Interviewer: The binder, a nanobody, covers a mostly helical patch of a carrier domain-containing protein, where hydrophobic and polar side chains lie side by side.

The target sequence is: MPDAIETAARSALAQVLPQDLPPEAIDPDADLEHLGLTSLNKVLFLTSVCDRVQVGLHHFTEHDLAAMRTLGQVVTALSRHAEVH

The starting nanobody is: QVQLQESGGGLVQAGGSLRLSCTTSGFTSRNIILSWFRQAPGEEREFVGAIAWTFGVTDYADSVKGRFTISRDNAKNTFYLQMNSLKTEDTAVYYCAAGSLKNLLYRDSDSYKYWGQGTQVTVSS

In silico complex, binder last:
């Protein structure tokens, strides 16, 4: 489950980042805003990952989105809700 | 069937403010992006700003950032464009458009399926 979540998150993130980075090259600790991710693109990528890994988007508030500043934080947050179910 | 209707356009002096409304109907899901575009005579449609319905997260064109604000009223199924510190170059027909929350090309007018009819904003000096 965590590997599937990380794989989906990396794939979706690579599609929305302005850099031409392969999914595996994304540093999980890098600040997503510094990589050029807009707040709206963060919503788009999160929606795509949630759909793919069957986590309900309703689990997340605007504060939750603001707190997810790195790929690693996104994966951790998604994993937490997937395990609750 | 999805329908969008703009209102609130008019004539306003430079430095003034105006609030546009976009009333929506027929959506079966709130996983949408609602965007504002504008078109001056002889020009292509220009992205103004967008909002993700579910989270209220926004993005704006640099030319309007800090002056324009998009908001929503979910009870009325209505989105607003608050335009402050208006300039004569803001004169245009303003459109709302709606698309999928997965629309990675939300700044591109060609990526939207649903459009309102437009409302004229005229800023005089």
């Amino acid at each position: 489950m965590p590997d599937a979540i990380e794989t989906a998150a990396r794939s979706a993130l690579a599609q929305v980042l302005p850099q031409d980075l392969p999914p595996e090259a994304i540093d999980p600790d890098a600040d997503l805003e510094h990589l050029g991710l807009t707040s709206l693109n963060k919503v788009l990528f999160l929606t795509s990952v949630c759909d793919r890994v069957q986590v309900g988007l309703h689990h997340f508030t605007e504060h939750d989105l603001a707190a997810m500043r790195t790929l690693g934080q996104v994966v951790t947050a998604l994993s937490r809700h997937a395990e609750v179910h | 069937q999805v329908q969008l209707q703009e209102s609130g356009g008019g004539l306003v002096q430079a430095g003034g403010s105006l609030r546009l409304s976009c009333t929506t109907s027929g959506f079966t899901s709130r996983n949408i992006i609602l965007s504002w575009f504008r078109q001056a005579p002889g020009e292509e449609r220009e992205f103004v700003g967008a909002i993700a319905w579910t989270f209220g997260v926004t993005d704006y064109a640099d030319s309007v950032k800090g002056r324009f604000t998009i908001s929503r009223d979910n009870a009325k199924n209505t989105f607003y464009l608050q335009m402050n510190s208006l300039k004569t170059e803001d004169t245009a027909v303003y459109y709302c458009a709606a698309g999928s929350l997965k629309n990675l090309l939300y700044r591109d007018s060609d990526s939207y399926k649903y459009w309102g009819q437009g409302t004229q904003v005229t800023v005089s000096s």

How do they meet?

Designer: Both the structures and the effects on binding come from computation, not measurement, and may be mistaken. Numbering runs sequentially along each chain, not by an antibody scheme. The nanobody's three CDR loops gather around the target helix bearing L40, V43 and L44. CDR2 extends toward target L57 and L65, and CDR3 toward V16 and D51. Each variant is built on and compared with the baseline, the best design so far.

Interviewer: What does A52->G + K102->S do?

Designer: It is expected to be a weaker binder. In the baseline, A52 in CDR2 grazes target L40 and V43, while K102 in CDR3 forms a salt bridge with target D51. Serine cannot keep that bridge, but the variant has no reliable modelled placement, and neither change can be blamed alone.

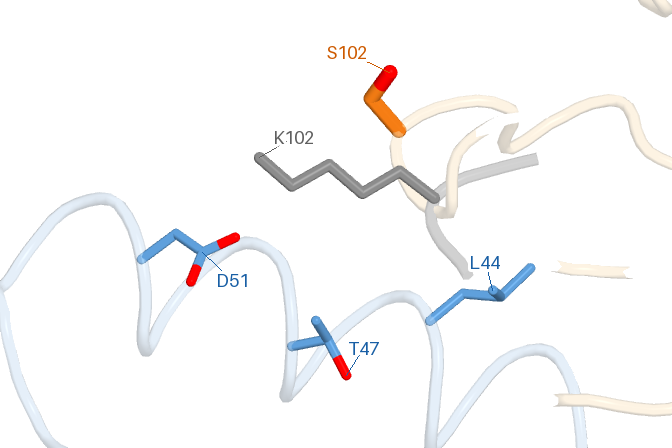
K102->S is shown near target L44, T47 and D51, with the old side chain gray, the new one orange and target residues blue. The close-ups each come from a single predicted structure, whose polar contacts are dashed; the text goes by what most predictions agree on, which may be fewer bonds.

Interviewer: And F55->M + D59->N + Y106->W?

Designer: Again, a weaker binder is expected. F55 in CDR2 nestles among target V43, L57, F60, T61 and L65. Binder D59 meets target L40, and Y106 in CDR3 covers L40 and L44. Losing the F55 ring may be costly, though the new contacts are uncertain.

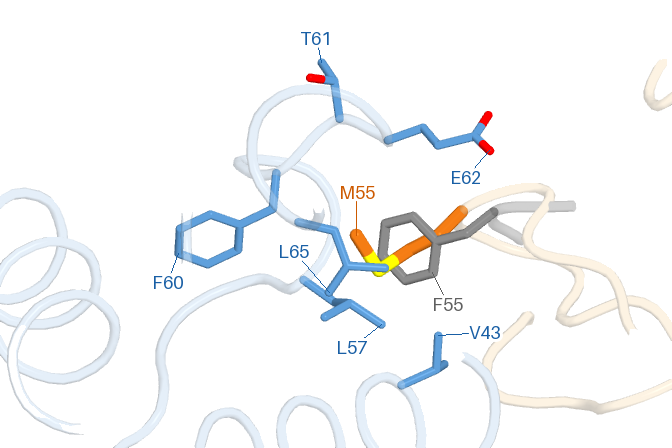
F55->M is shown with target V43, L57, F60 and L65.

Interviewer: How does V57->I fare?

Designer: Predicted binding is about the same. Binder V57 in CDR2 rests against target S39, L40 and V43. Isoleucine adds a carbon with similar chemistry, but where it settles is unclear, and the baseline keeps valine.

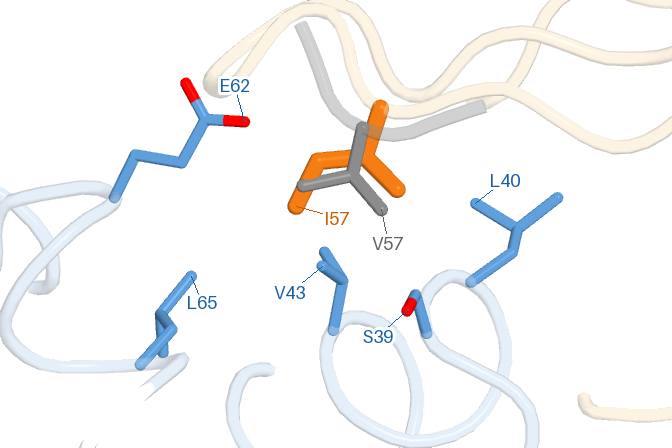
V57->I appears beside target S39, L40 and V43.

Interviewer: What about F55->N + V57->I + N103->D?

Designer: That variant is expected to bind more weakly. N103 in CDR3 only brushes target L44, whereas F55 occupies a largely hydrophobic patch that polar asparagine probably suits poorly. The variant cannot be placed with confidence, so this remains an inference.

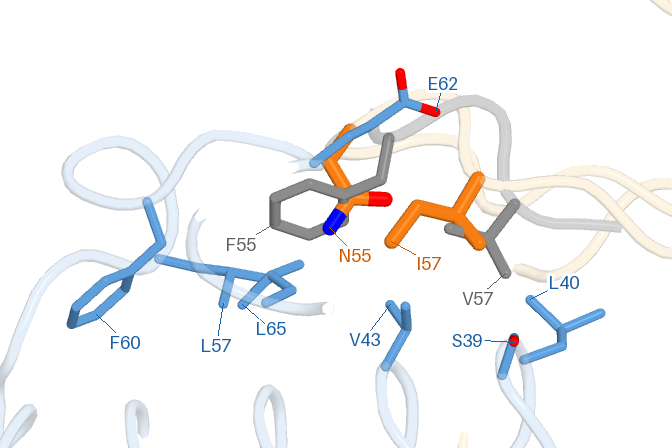
F55->N + V57->I is shown with target L40, V43, L57 and L65.

Interviewer: What happens with L104->S?

Designer: Little difference in binding is expected, and leucine stays. L104 in CDR3 lies against target Q15, V16 and L44, while serine only skims V16, N41 and L44. The contacts do not explain why giving up that packing costs so little.

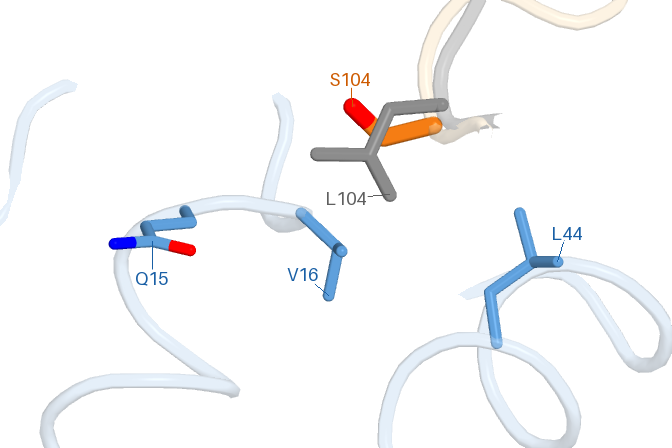
L104->S appears beside target Q15, V16 and L44.

Interviewer: And I33->L + K102->A?

Designer: This is expected to be a stronger binder, and it becomes the baseline. In CDR1, I33 touches target L44, while L33 reaches L40 too. At binder position 102, alanine gives up the salt bridge to target D51 and sits against T47 and S48. Close packing may be worth more here than the charge pair, though the two changes are not separated.

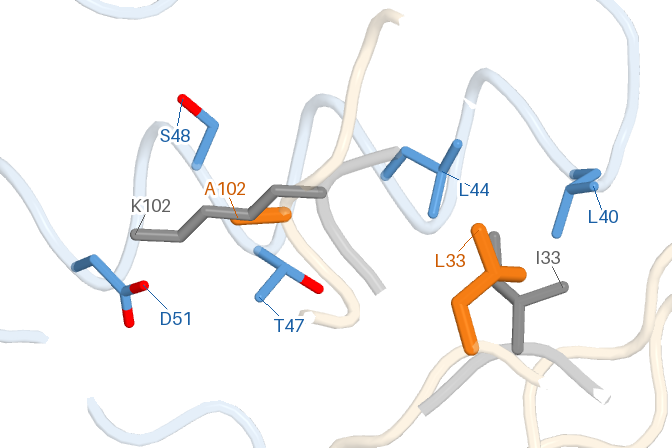
I33->L + K102->A is shown with target L40, L44, T47, S48 and D51.

Interviewer: What does Y106->M do?

Designer: The prediction is a stronger binder, so methionine is carried forward. Tyrosine contacts target L40, N41 and L44, and methionine keeps just the leucines. A flexible, nonpolar side chain may fit against them better than a rigid ring bearing a hydroxyl.

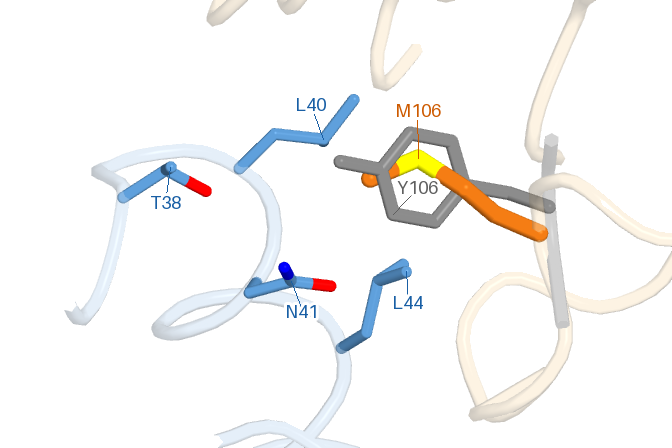
Y106->M appears beside target T38, L40, N41 and L44.

Interviewer: How about I51->T + A52->L + L101->K?

Designer: A much weaker binder is expected. L101 in CDR3 lies on target V43, L44 and T47, while binder I51 and A52 make only glancing contact around L40. Lysine could put a charge on hydrophobic surface, and leucine at 52 could crowd it, but there is no dependable structure to distinguish these possibilities.

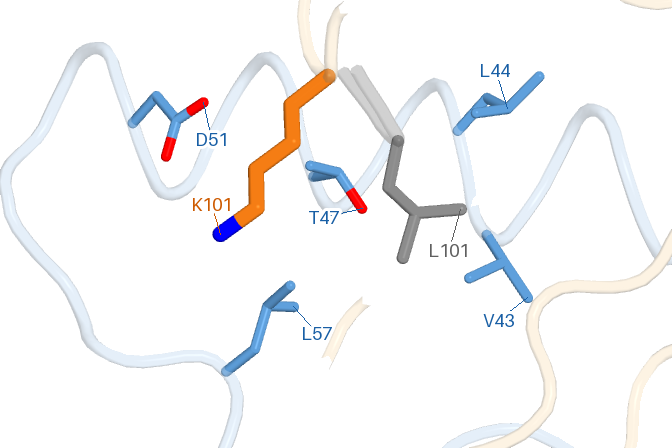
L101->K is shown with target V43, L44 and T47.

Interviewer: And V57->N + T58->V?

Designer: It is expected to bind about as well as the baseline, which stays. N57 retains contact with target S39 and L40, adds V43 and hydrogen-bonds to S39. Binder position 58 grazes L40 either way, and F55 loses contact with target E62. A new hydrogen bond need not bring a net gain, perhaps because polar groups must shed water to form it.

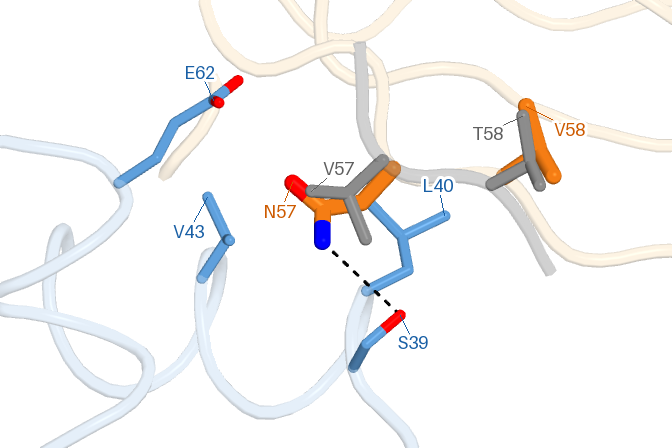
V57->N + T58->V appears beside target S39, L40, V43 and E62.

Interviewer: What comes of I51->M + L104->W?

Designer: This one is expected to be a far weaker binder. Binder I51 hardly reaches target L40, but L104 now fits among target A12, Q15, V16, L44 and S48. Tryptophan may be too large for that space, although its placement is uncertain and methionine could contribute.

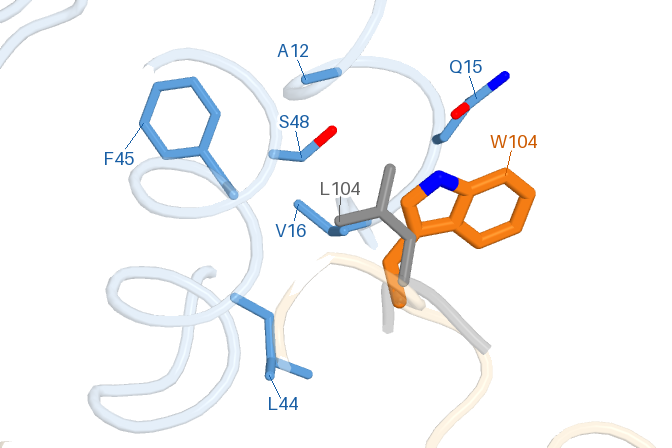
L104->W is shown with target A12, Q15, V16, L44 and S48.

Interviewer: What about F55->N + V57->N + A102->L?

Designer: Predicted binding is much weaker, with no trustworthy arrangement of the complex. The variant removes the ring lying against target V43, L57, E62 and L65, and adds bulk where alanine meets T47 and S48. Both are plausible causes. Asparagine at binder position 57 is less suspect, being tolerated alongside T58->V.

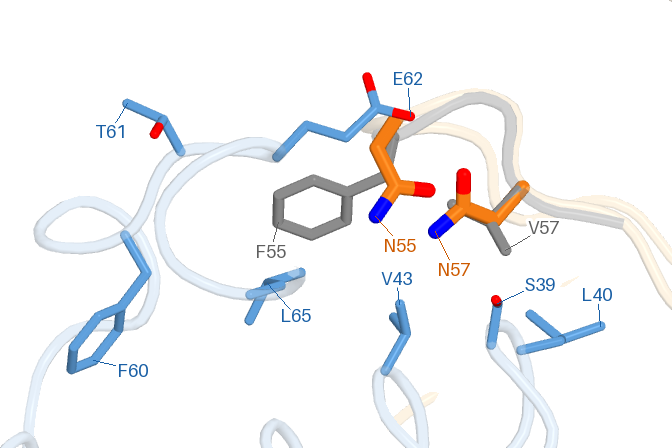
F55->N + V57->N is laid onto the earlier design's pose, near target S39, V43, F60 and L65.

Interviewer: And A102->G?

Designer: Neither a stronger nor a weaker binder is expected, so alanine remains. Its packing on target T47 and S48 gives way to faint contact with those residues and L44, and binder L101 loses its packing on L44. The position seems to tolerate shrinking.

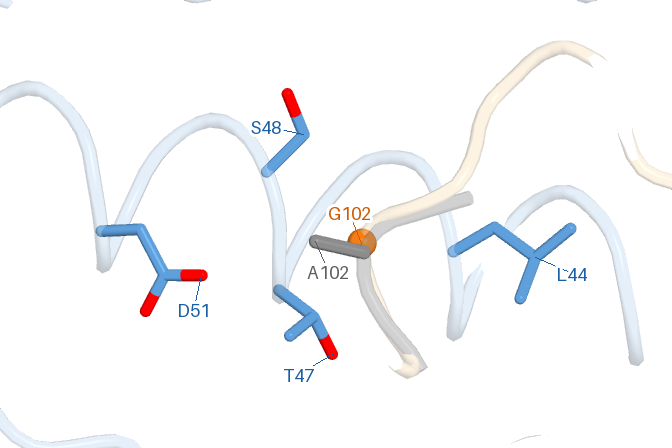
A102->G appears beside target L44, T47, S48 and D51.

Interviewer: How does V57->I + L105->D + R107->D fare?

Designer: It is expected to be a stronger binder, and all three changes enter the baseline. Like valine, I57 touches target S39 and L40. CDR3 positions 105 and 107 have no lasting target contact before or after. V57->I alone makes little difference in the starting design, so the aspartates may matter, but the contacts do not explain the gain.

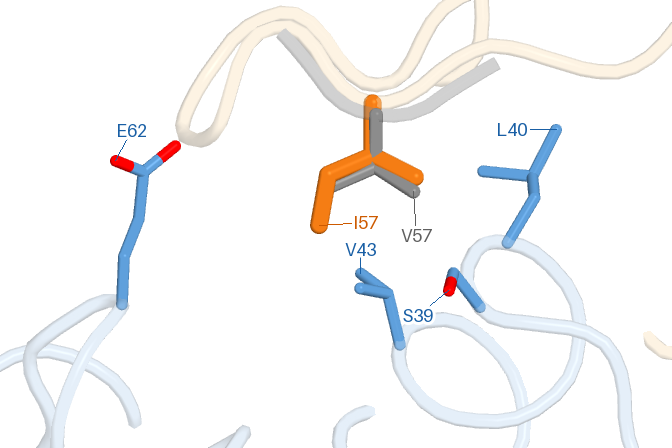
V57->I is shown with target S39, L40, V43 and E62.

Interviewer: What happens with T54->V + G99->D?

Designer: A stronger binder is predicted, and both changes are kept. Neither position 54 in CDR2 nor 99 in CDR3 consistently touches the target, with the old or the new residue. An effect on loop shape is conceivable, but direct contacts offer no explanation.

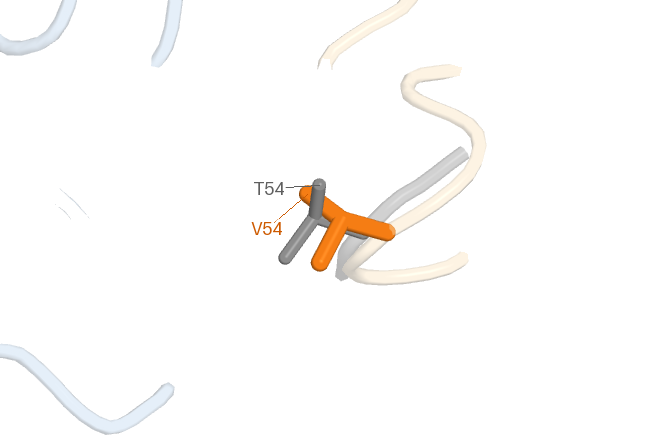
T54->V is shown with no target residue close enough to draw.

Interviewer: And A102->E + L104->Q + M106->Q?

Designer: That is expected to be a much weaker binder. E102 keeps target T47 but trades S48 for D51, bringing negative charges together. Q104 retains only V16 from leucine's broad patch, and Q106 keeps L40 but loses L44. Binder F55 gains target T61 and I57 gains V43, yet repulsion and lost hydrophobic packing probably outweigh these additions.

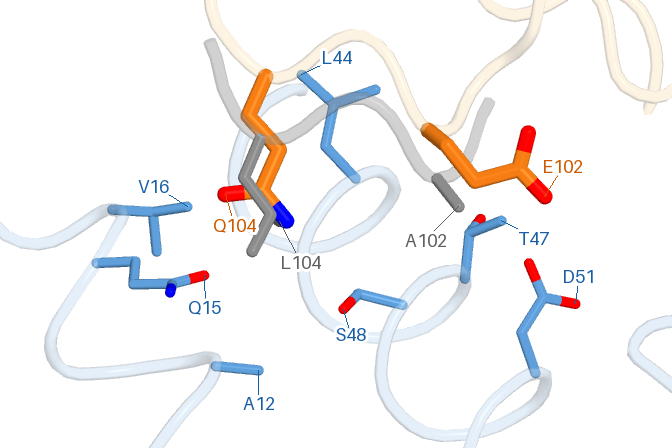
A102->E + L104->Q appears beside target V16, L44, T47, S48 and D51.

Interviewer: What does F55->I do?

Designer: The expectation is a far weaker binder. Phenylalanine spans target V43, L57 and L65, whereas isoleucine reaches only V43. Because this change comes alone, it suggests that being hydrophobic is not enough here, and that the ring's reach and shape matter.

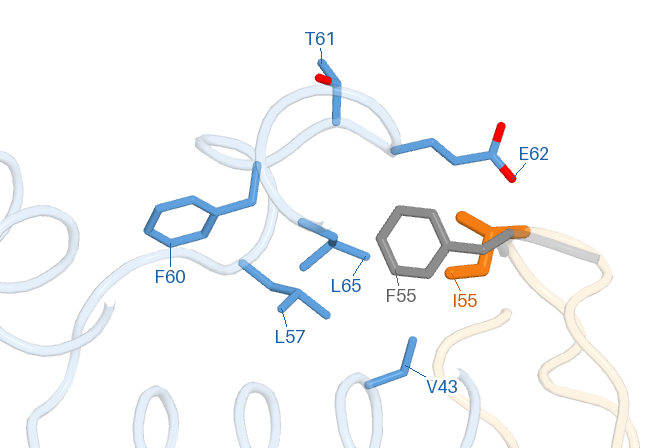
F55->I is shown with target V43, L57, F60 and L65.

Interviewer: How about A102->Y?

Designer: Binding is expected to be much weaker. Tyrosine contacts target T47 and D51 instead of T47 and S48. Binder L33 and M106 both lose target L44, and L104 loses A12. Binder I57 does gain target V43, and D59 gains a hydrogen bond to T38. The large ring seems to shift the nanobody, disturbing packing well beyond its own position.

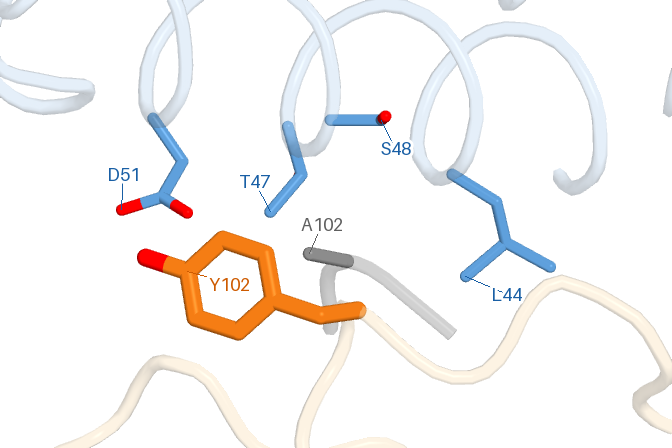
A102->Y appears beside target L44, T47, S48 and D51.

Interviewer: And I57->V + M106->Y?

Designer: Restoring these starting residues is expected to give a much weaker binder. V57 keeps target S39 and L40 and exchanges E62 for V43, while Y106 adds N41 to L40 and L44. The direction agrees with the earlier preference for methionine, but the contacts do not account for the size of the drop, and valine may share responsibility.

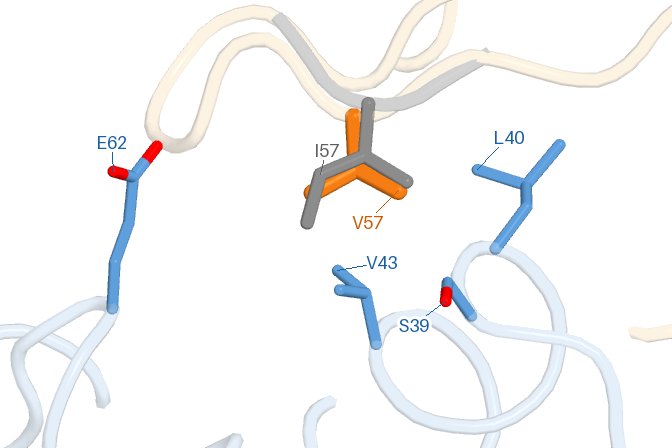
I57->V is shown with target S39, L40, V43 and E62.

Interviewer: Which design comes out best overall?

Designer: The one carrying I33->L + T54->V + V57->I + G99->D + K102->A + L105->D + Y106->M + R107->D. It is expected to be a much stronger binder than the starting nanobody, and its modelled interface has moderate confidence.

Its sequence is: QVQLQESGGGLVQAGGSLRLSCTTSGFTSRNILLSWFRQAPGEEREFVGAIAWVFGITDYADSVKGRFTISRDNAKNTFYLQMNSLKTEDTAVYYCAADSLANLDMDDSDSYKYWGQGTQVTVSS

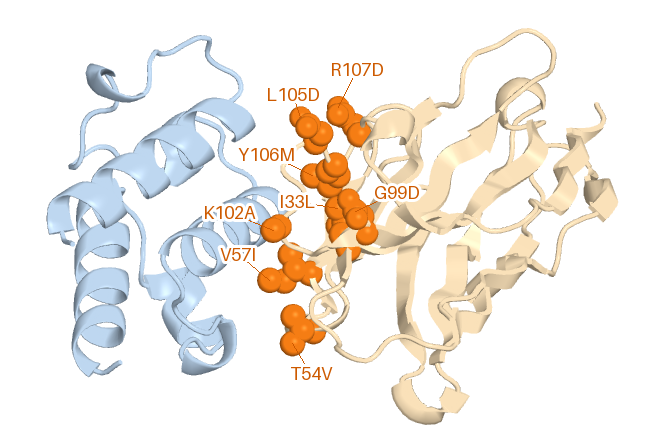
The whole final complex is shown with the target pale blue, the binder pale orange and side chains that differ from the start as orange spheres.

Interviewer: What does this target want from a binder?

Designer: The predictions favor closely fitted hydrophobic cover over target L40, V43 and L44. Binder L33 and L101 supply it, together with M106, where methionine is preferred to tyrosine. At binder position 55 they favor phenylalanine, whose ring reaches on to target L57 and L65. At 102 they favor something small, alanine or glycine, beside target T47 and S48.

Binder position 57 is more forgiving, with isoleucine in the best design. L104 makes broad contact, though serine is tolerated there in the starting design. V54 and the aspartates at 99, 105 and 107 are favored only as parts of combined changes, for reasons the contacts leave open.

The clearest things to avoid are losing the ring at 55 and adding bulk at 102. Less certainly, since those changes come in groups, the predictions also disfavor lysine at 101, tryptophan at 104, glutamines at 104 and 106, and a negative charge next to target D51.